# Reading a minibinder's interface with a bacterial nucleotidyltransferase domain

Our starting design is a helical minibinder of 93 residues, modeled against a bacterial protein containing a polymerase beta nucleotidyltransferase domain.

The target: MMYQPLLKKLKDNFGDRLKTVVLFGSQARSKAVLNRDNDIFVVVDDLPQDPLKRLKQIRQTILYIPLQINFIAKTPEEVEHNLTPLLLEICVDGICLYGDEYFEHYRQRGLRALKQSGLKRKRVGKEWYWQFDEIPKKNWELTWEGFREFE

The starting design: MLYGLINFFLKVVKEKAPEFADEIKKIFDELYASTSVAEIIKVFKKLKKYMEKFKDNKELAKLLFSVLMHIAEYVNQFFPKEDYKEVKKILNE

A model of the two together, with the target as the first chain:
Amino acid sequence: MMYQPLLKKLKDNFGDRLKTVVLFGSQARSKAVLNRDNDIFVVVDDLPQDPLKRLKQIRQTILYIPLQINFIAKTPEEVEHNLTPLLLEICVDGICLYGDEYFEHYRQRGLRALKQSGLKRKRVGKEWYWQFDEIPKKNWELTWEGFREFE
Amino acid sequence: MLYGLINFFLKVVKEKAPEFADEIKKIFDELYASTSVAEIIKVFKKLKKYMEKFKDNKELAKLLFSVLMHIAEYVNQFFPKEDYKEVKKILNE
């Protein structure tokens, strides 16, 4: 398994703080090329709030892993607080490498919210973006409990 | 990825609302030259004003809204959550 050394390093360093590790992006969409970047989403408890310190801590954990990795790292609180276009992509395409129960809980909530939202995934060239069928006319929020409009 | 969407949006602007193309191009040049989140938020506000100008062009309005959502996601990825809350507030206005 190409990702087993990565998972071992993350589990060794974070232990029980590591909630889930998810592959997303082009590698997850079954267009994988061995020399391409690997987009990895991790949920880890008690990460530094400063983004540069956070990235540095994660990068140091995997320093000698022979993969090109782009990390997105969030705490459980950060994931619960916002459902964003990035998290929607992860729900749709993500391949869970670790923490299936944690990830699947959020995936099902995200997919349900996506169906309620009227967001569609559109393609431009080799990239994807999200677009509403109808632009919300009121204040709106996409949440893990569903799509909401309010005054 | 954001570059691709922005370039596509500019192409559609040149086709459907060419009178705004140069001004919008300059706004994106300003975005690319930004060195702080404060500058990014300033550019975000400038772009958001075009939602009103494009309200009668469904294709442009939807595409601009997508651009704004993806700029907001860039802020979410790389800057504190307070900055993301600010761009989300602007987007919802």

The binder's fourth helix lies along the target's W130 strand and the loop that follows, and reaches across to T84 and L86. Its first helix meets the target's V124 and Y129, and its fifth meets W140. All the structures here are computed, so every effect on binding is a prediction, not a measurement.

We begin with this sequence as the working design, the best so far, and build each new design from whichever holds that place.

## 1. L5A/E73H/L91N

In the binder, L5 rests on the target's Y129 and L91 on its W140, while E73 hydrogen-bonds to its T84 and lies against L86.

Replacing all three is expected to hurt badly, and no reliable complex emerges. Losing two leucines and an acid may weaken three separate footholds, but we cannot divide the blame.

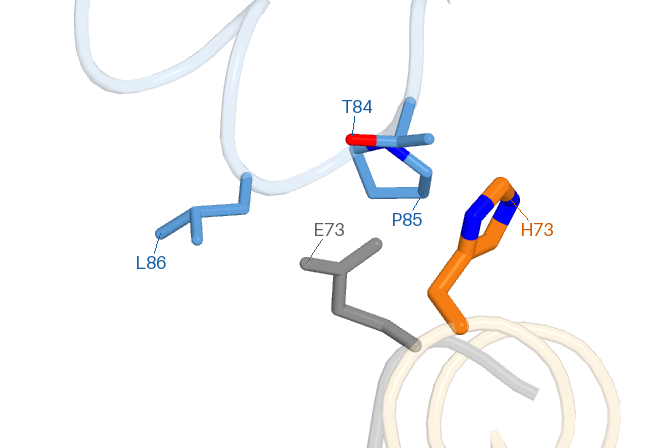
E73H beside the target's T84, P85 and L86, with the variant laid onto the earlier pose, the old side chain gray, the new one orange and target residues blue. In every panel, a dashed line is a polar contact in that particular model; a bond that most other predictions lack is treated as absent in the text.

## 2. L5M/K62E/L63Y

The binder's L5 and L63 share the target's Y129, and K62 lies along its Q131, D133 and I135.

Again the set is expected to hurt severely, leaving the binder's position uncertain. An acid near the target's D133 and E134 could be repelled, and tyrosine could crowd Y129, though neither idea is tested alone.

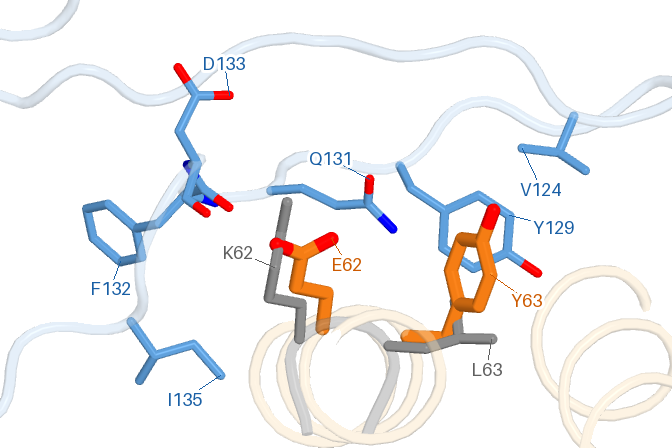
K62E and L63Y with the target's V124, Y129, Q131, F132, D133 and I135.

## 3. F20D/T35S/S66G

Binder residues F20 and T35 make no lasting target contact. S66, in helix 4, touches the target's Y129 and hydrogen-bonds to the backbone of W130.

We expect this combination to hurt a great deal, and it yields no trustworthy pose. Glycine removes the hydroxyl and can loosen a helix, while aspartate in place of phenylalanine might disturb the binder's own fold.

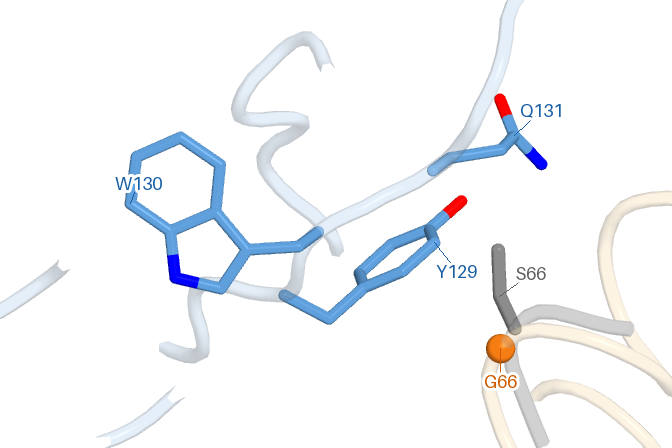
S66G with the target's Y129, W130 and Q131.

## 4. F65I/H70M/E73L

All three replacements fall in helix 4. F65 nestles among the target's F132, I135, P136 and W140; H70 meets its Y129 and bonds to the W130 backbone; E73 bonds to its T84.

These too are expected to hurt heavily, with no dependable placement. Methionine and leucine cannot reproduce those side-chain hydrogen bonds, which is one possible cause.

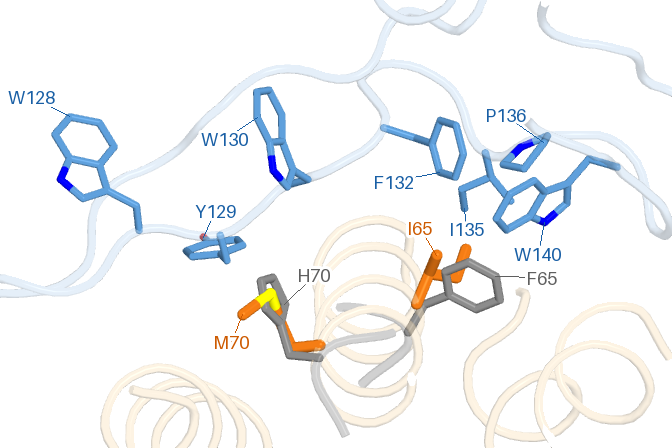
F65I and H70M with the target's W128, Y129, W130, F132, I135, P136 and W140.

## 5. S66M

Now we change only the serine that touches the target's Y129 and bonds to its W130 backbone.

Methionine is expected to hurt. It reaches the target's K122, Y129, W130 and Q131, but the hydrogen bond goes, and binder L63 and M69 lose Y129 and L119 respectively. A small polar side chain probably lets the helix sit closer to the strand.

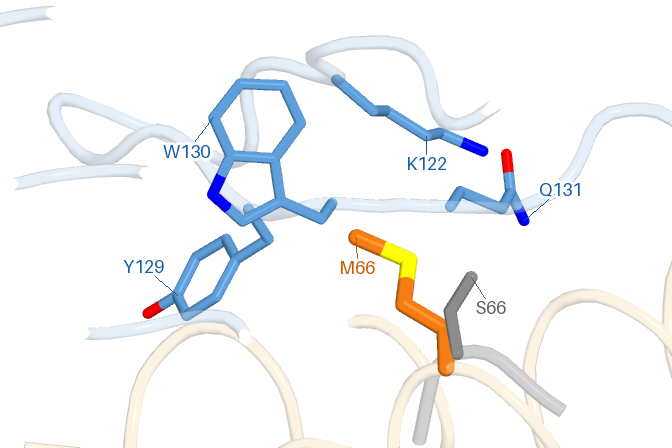
S66M with the target's K122, Y129, W130 and Q131.

## 6. Y84E

The binder's Y84, in helix 5, only grazes the target's N82 and T84.

Glutamate is expected to make little difference, so we leave it behind. It hydrogen-bonds to N82, as binder K88 now does, but K88 leaves the target's W140. Gain and loss may cancel.

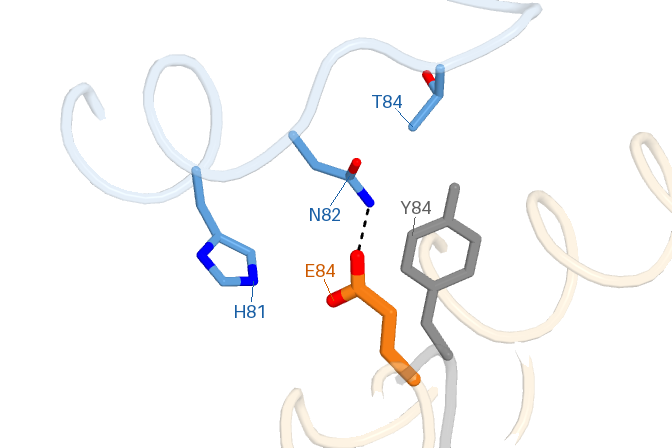
Y84E with the target's H81, N82 and T84.

## 7. L2K

At the binder's N-terminus, L2 just brushes the target's E127.

Lysine is expected to help, and this becomes the working design. K2 lies against E127 and hydrogen-bonds to the target's W128 backbone. The backbones of binder Y3, G4 and L5 now bond to E127 in place of M1. The acid seems to cap the start of helix 1, with a favorable positive charge alongside.

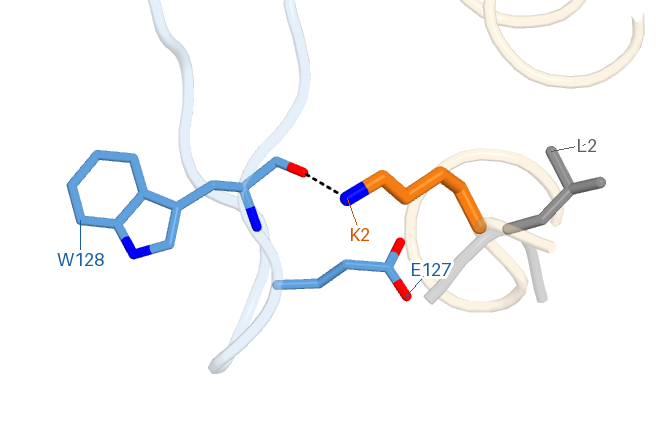
L2K with the target's E127 and W128.

## 8. F79I

F79, in the binder loop after helix 4, makes glancing contact with the target's P51.

Isoleucine is expected neither to help nor to hurt, and we keep phenylalanine. I79 has no steady partner, and contacts shift elsewhere. The ring apparently contributes little at this edge.

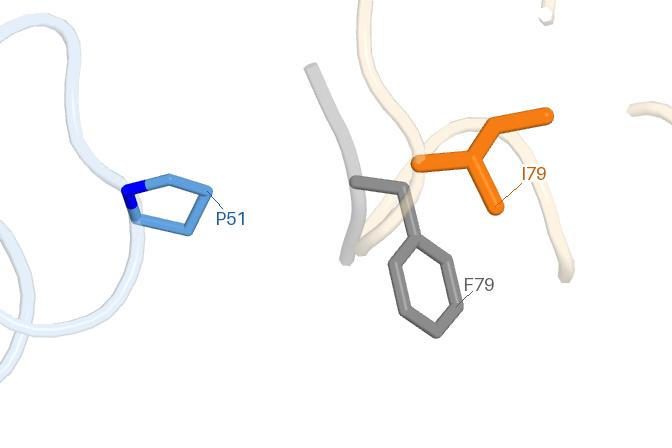
F79I with the target's P51.

## 9. N76S

Near the end of helix 4, N76 hydrogen-bonds through its backbone to the target's K74.

This replacement is expected to help, so it joins K2 in the working design. S76 itself holds no steady contact in this model. However, binder E73 gains the target's P85 and a bond to the L86 backbone, and binder K81 meets E78, while some contacts with I72 and W140 lapse. Perhaps the smaller side chain lets the helix settle differently.

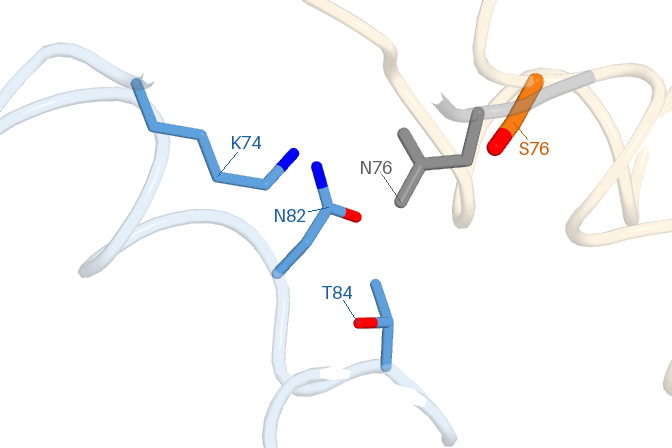
N76S with the target's K74, N82 and T84.

## 10. F65L/K81E/E93S

The binder's F65 touches the target's F132, I135, P136 and W140, and K81 touches its Q49 and E78. The terminal E93 has no regular partner.

Together these are expected to help, and we carry all three forward. L65 keeps F132 and I135, and S93 skims the target's N139. E81 hydrogen-bonds to the target's H81 and N82, despite the like charge of E78 nearby. Binder A61 also gains I135, and K62 bonds to the D133 backbone. The new bonds may outweigh the repulsion, but no single replacement can take the credit.

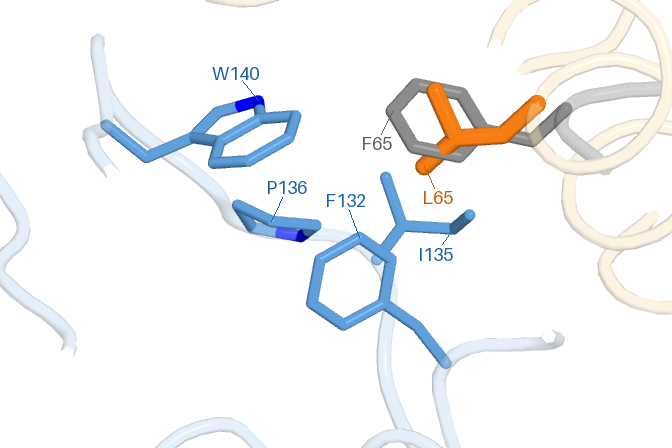
F65L with the target's F132, I135, P136 and W140.

## 11. E81Y/K88G/L91Q

In helix 5, E81 bonds to the target's H81 and N82, K88 also bonds to N82, and L91 rests on W140.

The trio is expected to hurt. Y81 lies against the target's E78 and H81, and the backbones of Y81 and G88 bond to H81 and W140 respectively, but Q91 finds no partner. Giving up both N82 bonds and the leucine contact plausibly costs more than removing the repulsion saves.

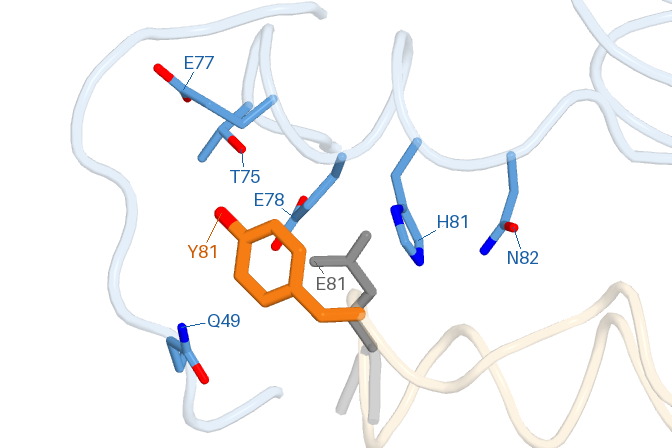
E81Y with the target's Q49, T75, E77, E78, H81 and N82.

## 12. F8Y

F8, in helix 1, sits against the target's V124.

Adding a hydroxyl is expected to hurt. Y8 still touches V124, and although binder K88 gains a salt bridge to E141, M51 and A61 lose the target's I135. The hydroxyl may suit this nonpolar spot poorly, but the contacts offer no clear explanation.

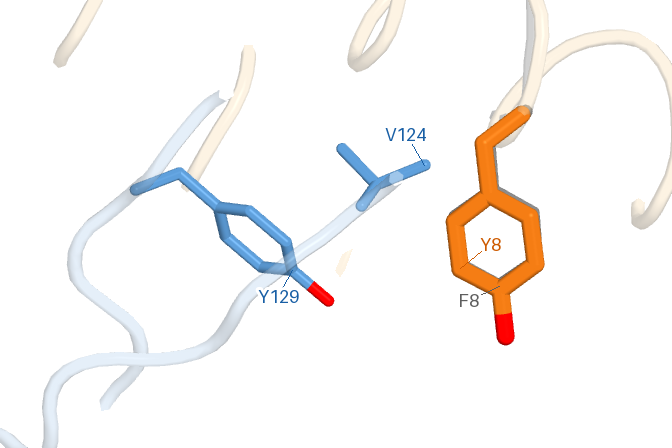
F8Y with the target's V124 and Y129.

## 13. L65K/E73S/S93T

The binder's L65 lies on the target's F132 and I135, E73 engages its T84, P85 and L86, and S93 skims its N139.

Here the replacements are expected to hurt greatly. The binder shifts, none of the new residues holds a steady contact, and K2 loses its bond to the target's W128. A charge on the hydrophobic patch and the loss of the acid are both plausible causes.

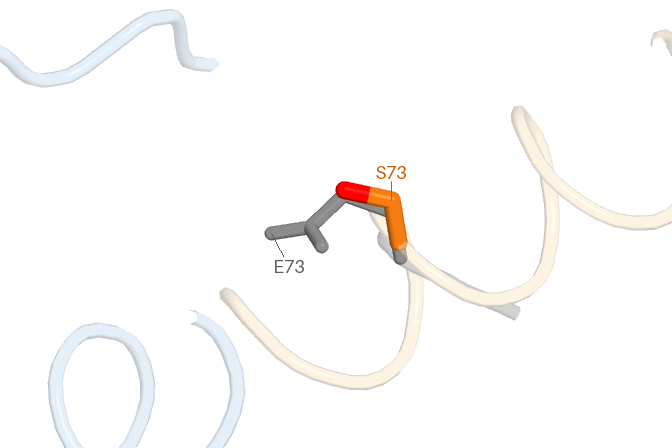
E73S with the old binder laid onto the new pose, where no target residue is close enough to be drawn.

## 14. G4A/A61F/Y84F

The backbone of binder G4 bonds to the target's E127, A61 touches its I135, and Y84 now rests on its N82 and T84.

This set is expected to hurt. A4 keeps the bond and adds V124, while F84 loses both partners. F61 touches I135, but binder M51 and L65 no longer do, so the larger ring may be displacing its neighbors. Its effect is not isolated.

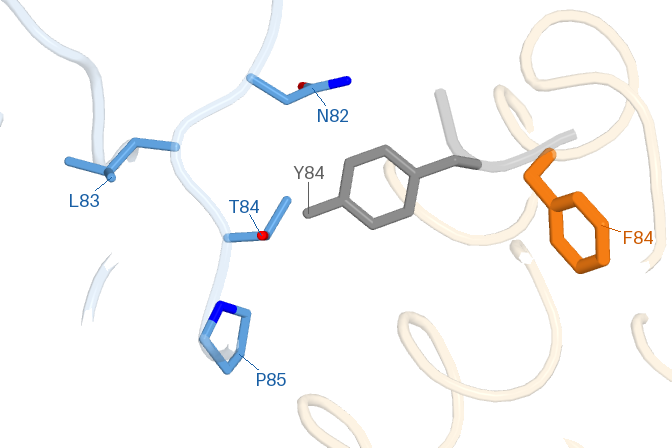
Y84F with the target's N82, L83, T84 and P85.

## 15. E73D

The binder's E73 hydrogen-bonds to the target's T84 and L86 backbone, and lies against P85 and L86.

Shortening it is expected to leave binding about the same, and the working design stays. D73 loses T84 but keeps the rest, while binder H70 regains the target's Y129 and W130. The acid group may matter more than its exact reach.

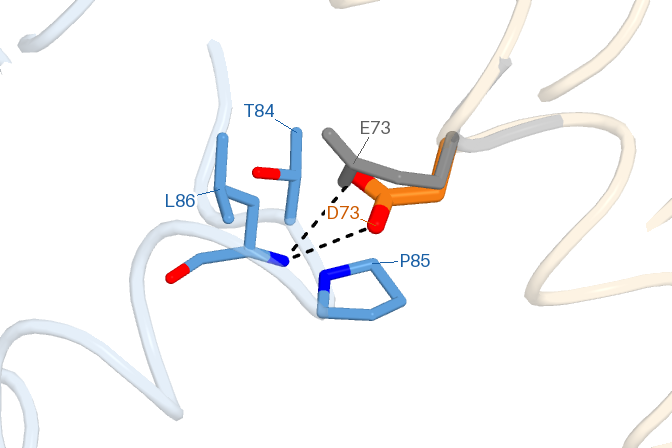
E73D with the target's T84, P85 and L86.

## What this target wants

The best overall is design 10, carrying L2K/F65L/N76S/K81E/E93S. Its modeled interface is confident, and it is predicted to bind far better than the start.

Its sequence: MKYGLINFFLKVVKEKAPEFADEIKKIFDELYASTSVAEIIKVFKKLKKYMEKFKDNKELAKLLLSVLMHIAEYVSQFFPEEDYKEVKKILNS

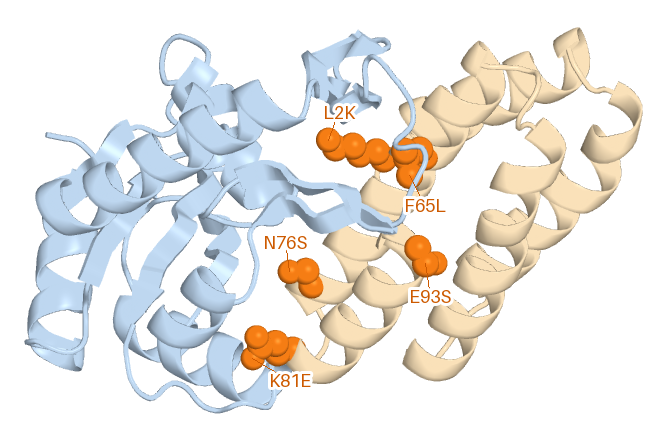
The whole final complex, with the target pale blue, the binder pale orange and side chains that differ from the start as orange spheres.

The predictions favor an interface carried by binder helix 4. That means a small hydrogen-bonding residue at 66 against the target's W130 backbone, nonpolar side chains at 65 and 69 against its F132, and an acid of either length at 73 beside its L86. Serine is preferred to asparagine at 76, and in the final model it bonds to the target's K74.

At one end, they favor lysine at binder position 2, an exposed helix backbone for the target's E127, and phenylalanine at 8 against its V124. At the other, the best design offers polar partners at 81 and 88 to the target's N82, and leucine at 91 to its W140, though these are tested only in groups. Binder positions 79 and 84 each tolerate the one replacement tried alone.

The clearest things to avoid are methionine at binder position 66 and tyrosine at 8. Combined replacements also caution against a charge at 65, bulk at 61, an acid at 62 and losing the acid at 73. Above all, the predictions favor contacts that leave their neighbors in place, since a side chain that touches more of the target can still make a poorer design.